An exposed strand edge offers a binder backbone hydrogen bonds, but pairing with it also means accommodating the nonpolar and charged side chains around it. That was the problem at this site on a DUF3052 domain-containing protein from Streptomyces. Every structure and binding outcome here was computed rather than measured.

Target sequence: MADSTGLTLARRLGFRAGQVVMEIGYHDDVDQMLREDIENVTGQLMVDEEHRGWVDVVLLWHRQDDGDLADILADAIPPLADEGYVLILTPQPGREGHVARYAIVEALPATTLAQDPTELGDWTVLRLVGPRTKY

Starting minibinder: SNLRSVTVKLAHQEVIVQPGGRLKLYLDIAAFIDVDGVIIQENYAAFLIVKPEEKDREIREVMEGLAEILRRRYG

Co-folded model of the target and the binder:
Amino acid sequence: MADSTGLTLARRLGFRAGQVVMEIGYHDDVDQMLREDIENVTGQLMVDEEHRGWVDVVLLWHRQDDGDLADILADAIPPLADEGYVLILTPQPGREGHVARYAIVEALPATTLAQDPTELGDWTVLRLVGPRTKY
Amino acid sequence: SNLRSVTVKLAHQEVIVQPGGRLKLYLDIAAFIDVDGVIIQENYAAFLIVKPEEKDREIREVMEGLAEILRRRYG
């Protein structure tokens, strides 16, 4: 029996059965309950950056010290299938490693937009939308 | 469900002139999605660096691109 709160949250973030999710930036500070809920909803484990093939969602845990976000996104977007999307998770404001919303927006590829963030426990989640015509 | 419309509006912009004359644009864009008479509002942020003479066209292209994406997702 799924945790009704956790399962509802993954569905609210857009996860669906059968999706392939690439996880980037995993460390011991991630939200393990969310990870489990996502894998329960999709029916499969998340893949890492060595995965070859298309993915439906990129789940990116991003902190101040994780490197240049623009470079990370440049590598993460090309494997996305049509209708695929990126979720960026950064620590909530005031927590160690928080990346300001304006800094995330400045790192986006041309014509990419960030949806207003959703708060999720100790994390802020931003969904990226935009054409993937140049990758 | 039946998508009736997607309307996208530029809610706010900040423009910063750079050395050399290019513009940094910080855009706040509101999307209103009408599904069977129920309006969903989604808000977006974008960042552009453009030449002044291309500013209006570049903003319009971003907003039109968002509208098309939303029509596909909600349609």

The binder had 75 residues, so higher numbers below belong to the target and all others to the binder. Its third strand paired with the target through backbone hydrogen bonds from Asn43 to Asp116 and from Ala45 to Ala114. Its second and third strands reached the target helix bearing Val105 and Glu106, while its own helix lay over the strand residues Leu113 and Val129. A script chose the mutations, applying them to the current lead.

The first candidate was Ala45Val. In the third strand, Ala45 rested against target Val105 while its backbone bonded to Ala114. The mutation was predicted to weaken binding greatly. No reliable bound arrangement emerged, perhaps because a larger side chain crowded the paired strands.

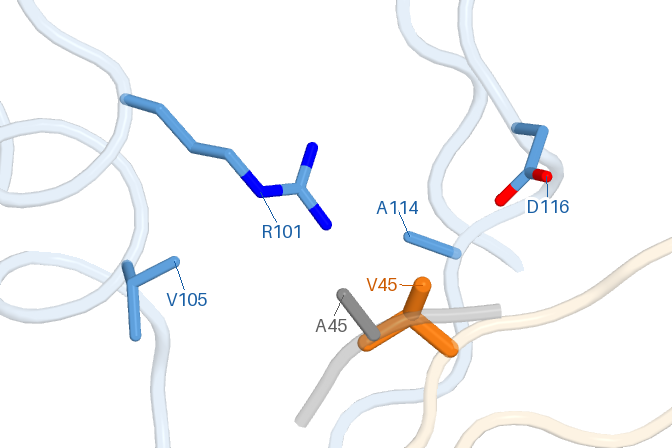
Ala45Val, with the old side chain gray, the new one orange, and target Arg101, Val105, Ala114 and Asp116 blue. Dashes in these pictures mark polar contacts in a single prediction; some don't hold up in repeat predictions, and the text doesn't count them.

Leu66Ile changed a helix residue that contacted target Leu113. This was a much poorer predicted binder, and its placement on the target was uncertain. Isoleucine matches leucine in size, so side-chain shape may have mattered.

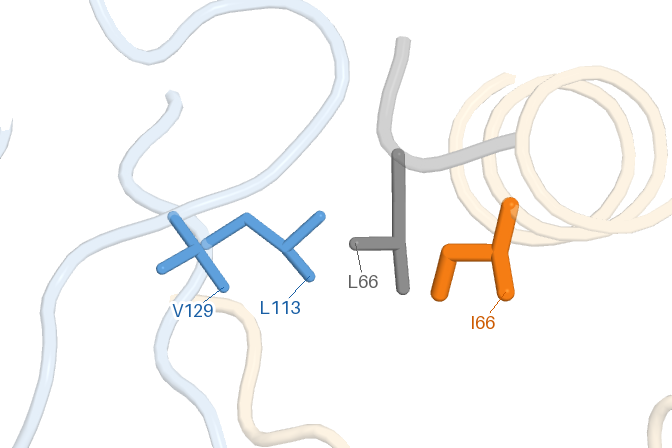
Leu66Ile with target Leu113 and Val129.

Ile29Phe enlarged a second-strand residue that only grazed target Leu113. It was predicted to improve binding and became the current lead. Phe29 settled against Leu113, suggesting that the ring filled space beyond isoleucine's reach. Elsewhere, Asn43 gained another hydrogen bond to target Asp116, and Leu48 met target Ala110.

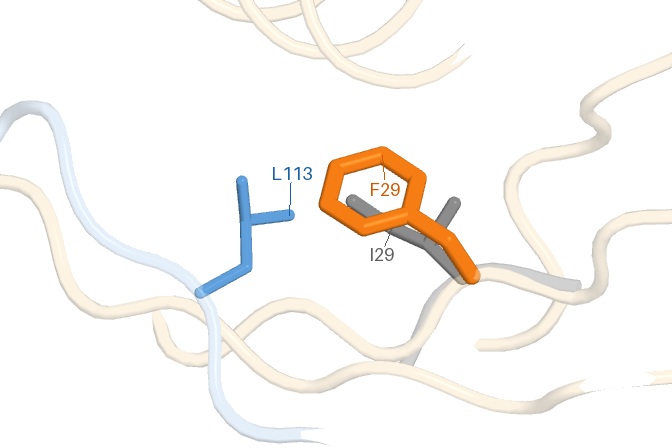
Ile29Phe with target Leu113.

Ala45Val was then applied to the new lead, where alanine still met target Val105 and Ala114. It was predicted to impair binding severely. This time valine kept both interactions, and the Leu48 contact with Ala110 was lost. Crowding remained plausible, but the contacts did not explain so large a penalty.

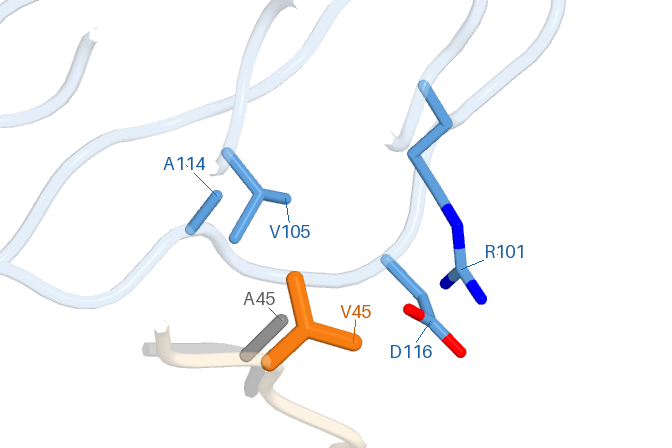
Ala45Val with target Arg101, Val105, Ala114 and Asp116.

The next candidate combined Ala45Tyr, beside target Val105, with Gly65Val and Arg73Asp in the helix. Gly65 had skimmed target Pro131, and Arg73 had sat near the like charge of Arg127. The result was a much poorer predicted binder. Tyr45 kept the backbone pairing but left Val105 and hydrogen-bonded to Arg101 and Asp116. Val65 reached Tyr135, and Asp73 made only marginal contact with Arg127. Bulk at position 45 was a reasonable suspect, although no mutation was isolated.

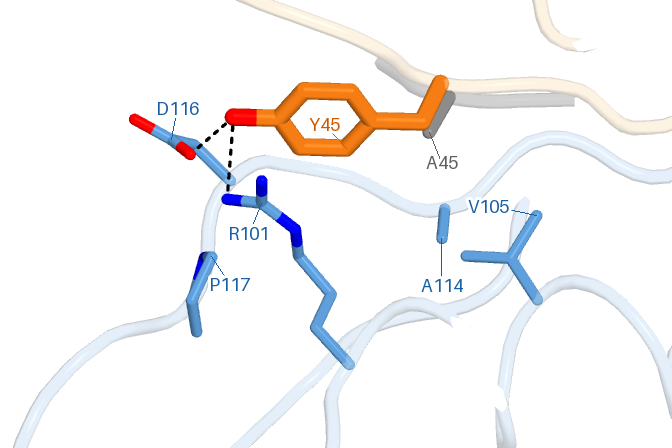
Ala45Tyr with target Arg101, Val105, Ala114, Asp116 and Pro117.

Glu42Lys reversed a third-strand charge in glancing contact with target Gln115. It was predicted to weaken binding. Lysine was equally peripheral, and although Leu48 lost Ala110, the contacts gave no clear explanation.

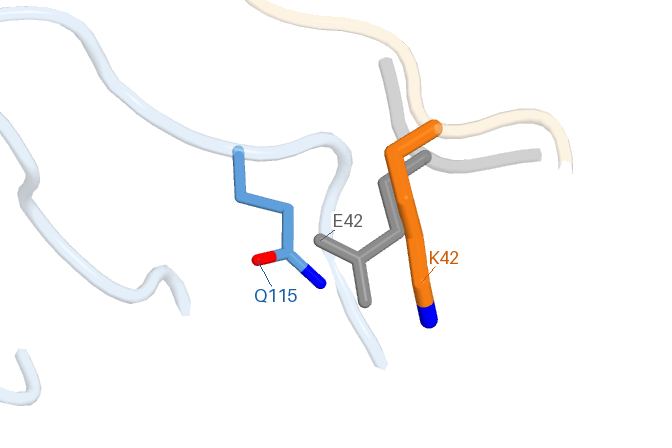
Glu42Lys with target Gln115.

Ile69Met altered a helix residue lying across target Val129, Gly130 and Pro131. The candidate was a poorer predicted binder. Methionine retained only Val129, so its flexible, unbranched chain probably covered the adjoining loop less well.

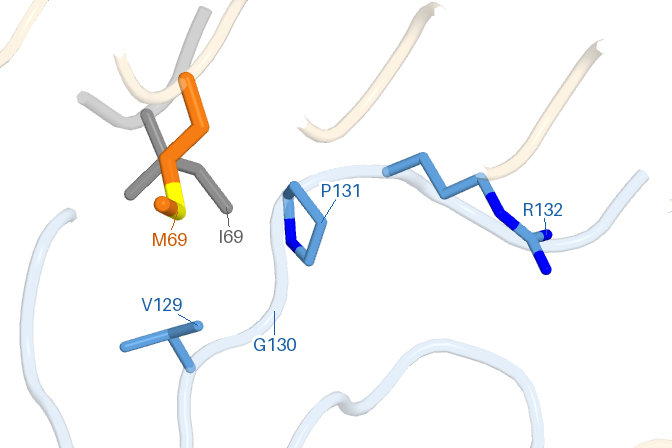
Ile69Met with target Val129, Gly130, Pro131 and Arg132.

Leu25Pro, Phe47Leu and Ile69Val came together. Second-strand Leu25 had no persistent target partner, third-strand Phe47 leaned on Val105 and Glu106, and Ile69 covered Val129 through Pro131. Predicted binding was essentially unchanged, and the lead stayed. Pro25 remained outside the interface, Leu47 touched Tyr102 and Glu106, and Val69 lost Gly130. Tyr26 traded Glu106 for Val105, while Lys24 formed a salt bridge with Glu106. Gains and losses may have cancelled.

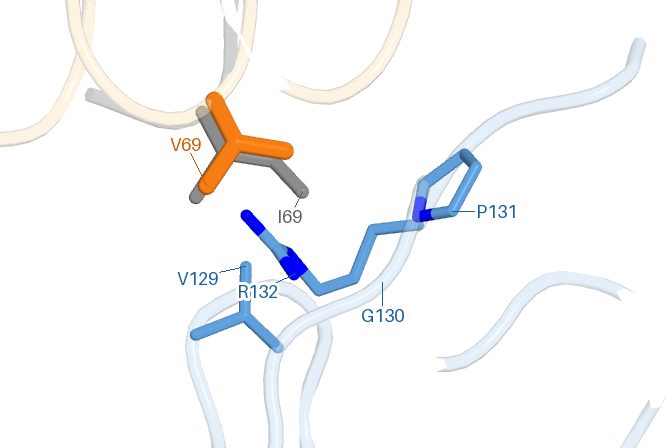
Ile69Val with target Val129, Gly130, Pro131 and Arg132.

Leu66Gly removed a helix side chain that, in this lead, only brushed target Leu113 and Val129. It was predicted to weaken binding sharply, and no dependable complex was obtained. Together with the isoleucine result, this suggested that leucine supported the binder's helix and its packing, a role that light target contact would understate.

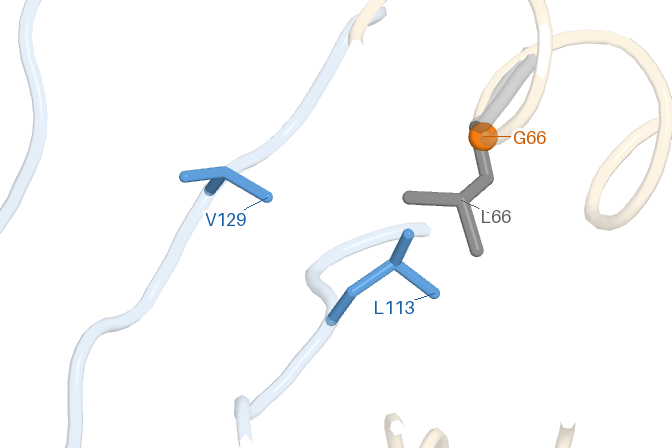
Leu66Gly with target Leu113 and Val129.

Ala45Thr introduced a polar, branched residue where alanine met target Val105 and Ala114. It gave a poorer predicted binder. Threonine preserved both interactions and added a hydrogen bond to Arg101, which may have partly offset its bulk and made it less costly than valine.

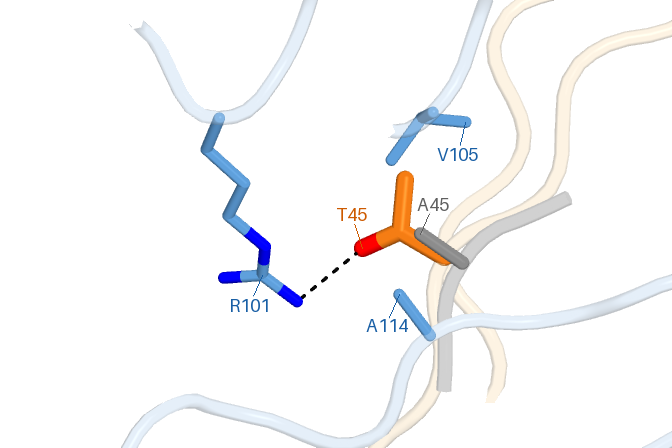
Ala45Thr with target Arg101, Val105 and Ala114.

Another candidate carried Tyr26Arg, Ala46Gln and Val62Ile. Second-strand Tyr26 had hydrogen-bonded to target Glu106, while third-strand Ala46 and helical Val62 had both contacted Leu113. The set was predicted to impair binding. Arg26 formed a salt bridge with Glu106 and touched Tyr102. Gln46 bonded to the Ala110 backbone and lay against Thr112 and Leu113, but Ile62 nearly lost Leu113. The added polar contacts possibly failed to repay disturbed nonpolar packing, though individual effects could not be separated.

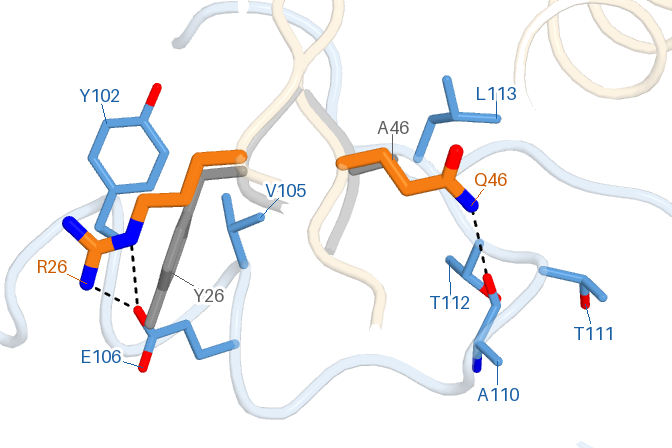
Ala46Gln and Tyr26Arg with target residues including Tyr102, Glu106, Ala110, Thr112 and Leu113.

Phe47His placed a more polar ring where phenylalanine touched target Val105 and Glu106. Predicted binding stayed about level, and the mutation was not kept. Histidine held both contacts and hydrogen-bonded to the Glu106 backbone, while Lys24 paired with that glutamate's charge. The position apparently tolerated polarity.

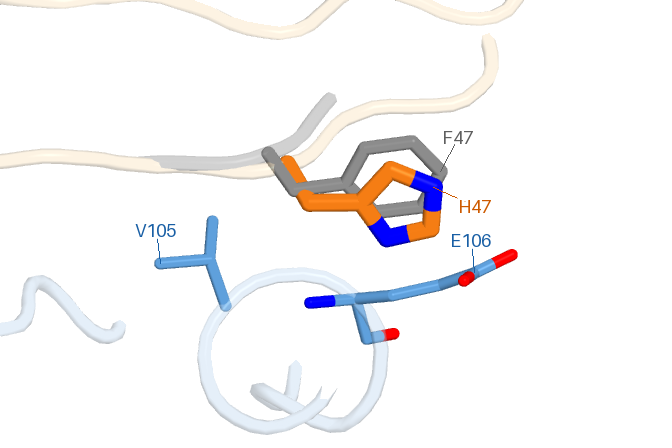
Phe47His with target Val105 and Glu106.

Tyr26Phe removed the hydroxyl from a residue that both touched and hydrogen-bonded to target Glu106. It was predicted to strengthen binding and joined Ile29Phe in the current lead. The ring stayed against Glu106, and Lys24 gained a salt bridge there. Losing the hydroxyl may have freed the carboxylate for a charged partner while preserving the packing.

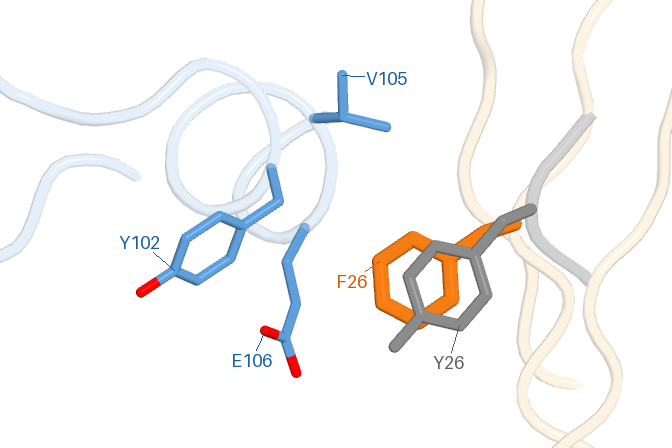
Tyr26Phe with target Tyr102, Val105 and Glu106.

Tyr44Phe made the same chemical change in the third strand, where tyrosine covered target Leu113, Gln115 and Val129. This candidate was a far poorer predicted binder. The ring kept those partners, and Glu42 and Arg73 gained hydrogen bonds to Gln115, but Asn43 lost its additional bond to Asp116 and Leu48 left Ala110. The hydroxyl may have helped organize its polar surroundings, although the ring's own contacts did not explain the loss.

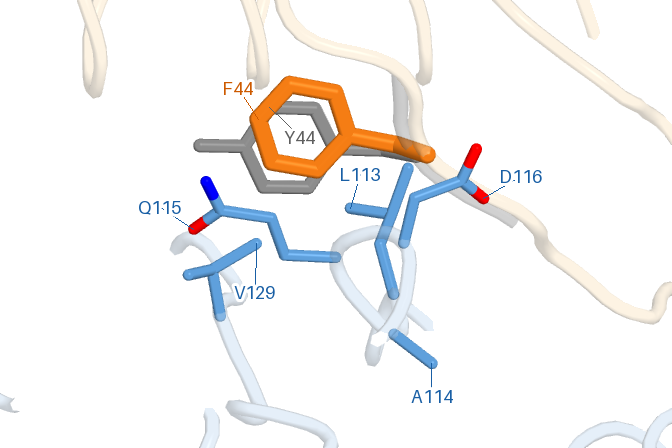
Tyr44Phe with target Leu113, Ala114, Gln115, Asp116 and Val129.

Gly20Asp, Phe47Lys and Val62Leu were tried together. Gly20 sat in a loop without lasting target contact, Phe47 touched Val105 and Glu106, and Val62 touched Leu113. The combination was a better predicted binder and became the current lead. Lys47 lay along Glu106 and hydrogen-bonded to the backbones of Glu106 and Leu108. Leu62 spanned Thr111 and Leu113, Phe26 picked up Val105, and Asp20 stayed clear of the target. Lysine's reach to backbone carbonyls and leucine's broader packing could both have helped, but neither was tested alone. The Leu48 contact with Ala110 disappeared here too, so it seemed dispensable.

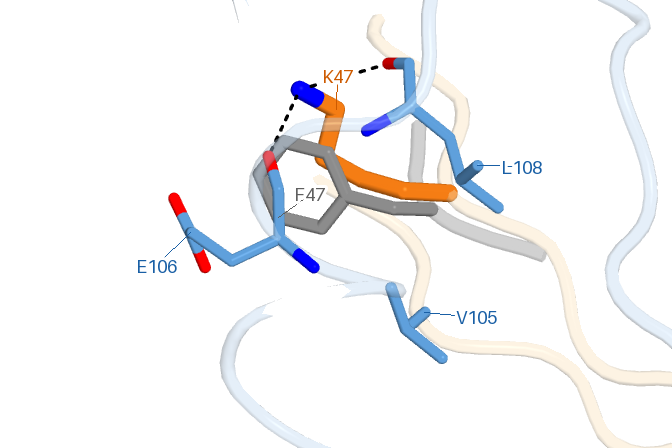
Phe47Lys with target Val105, Glu106 and Leu108.

Glu61Asp shortened a helix residue with no regular target partner. Predicted binding was about the same, so the lead was retained. Aspartate also made no stable contact, consistent with a peripheral position.

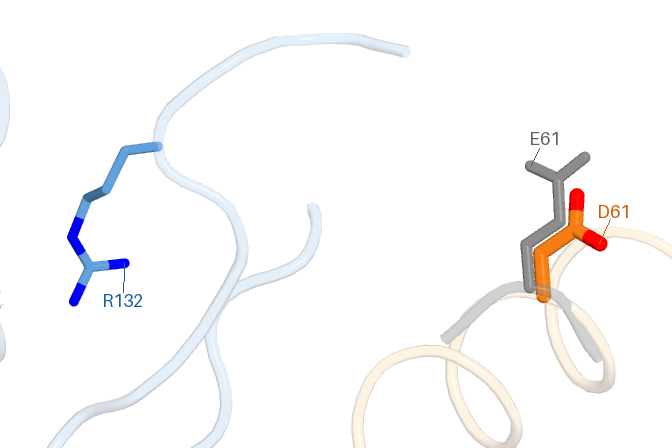
Glu61Asp with target Arg132.

Ala45Arg put a long, positive side chain in place of the alanine that met target Val105 and Ala114. It was predicted to impair binding. Arginine kept those interactions but pressed against target Arg101, which lost its salt bridge with binder Asp28. Charge repulsion probably added to the cost of bulk.

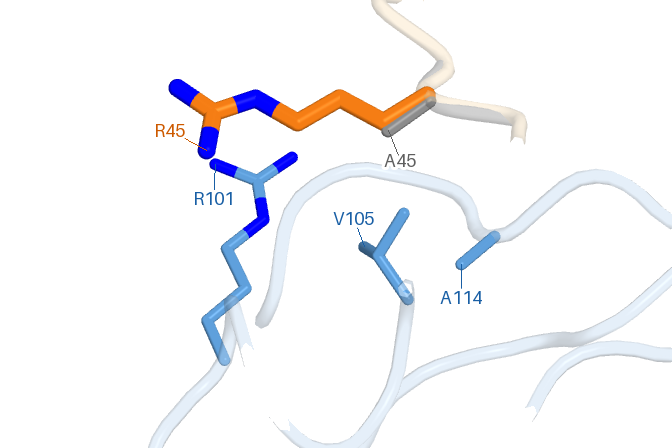
Ala45Arg with target Arg101, Val105 and Ala114.

Asp56Glu lengthened a helix residue away from the interface. It left predicted binding much as it was and was not adopted. Glutamate kept the charge and likewise found no target partner, which probably explained the indifference.

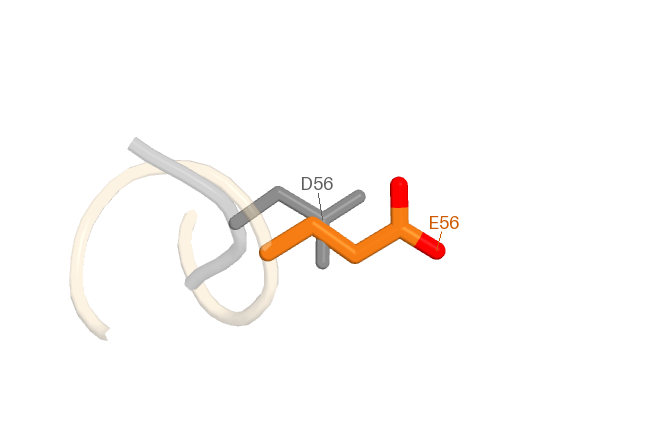
Asp56Glu, with no target residue near enough to draw.

The best design overall carried Gly20Asp, Tyr26Phe, Ile29Phe, Phe47Lys and Val62Leu. It was a much better predicted binder than the start, and its interface was modelled with confidence.

Final sequence: SNLRSVTVKLAHQEVIVQPDGRLKLFLDFAAFIDVDGVIIQENYAAKLIVKPEEKDREIRELMEGLAEILRRRYG

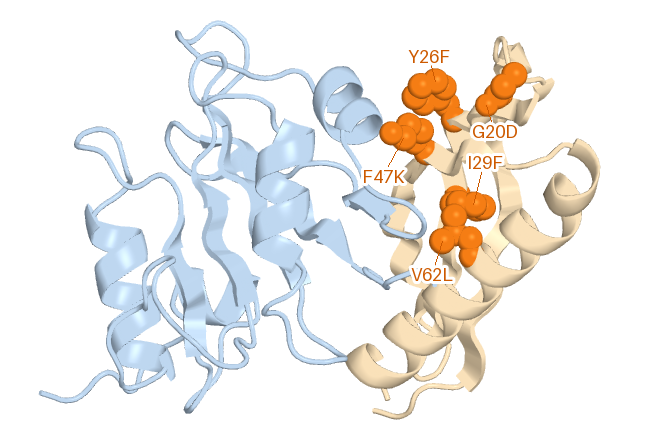
The final complex, with the target pale blue, the binder pale orange, and side chains differing from the start as orange spheres.

The predictions favored a binder strand paired with target Ala114 and Asp116 through Ala45 and Asn43, with Tyr44 between them keeping its hydroxyl. Around target Leu113 they favored nonpolar packing from Phe29, Ala46, Leu62 and Leu66, with branched Ile69 covering Val129 and Gly130. Along the target helix, the preferred design used a plain aromatic ring at position 26 and a lysine at 47 that reached backbone carbonyls, although Lys47 and Leu62 were supported only as part of a combination. Complementary charges completed the interface, pairing binder Lys24, Asp28 and Arg72 with target Glu106, Arg101 and Glu83, respectively. The predictions argued against enlarging Ala45, replacing Leu66 with isoleucine or glycine, and placing phenylalanine at 44, methionine at 69 or lysine at 42. Extra hydrogen bonds alone were no assurance of stronger predicted binding.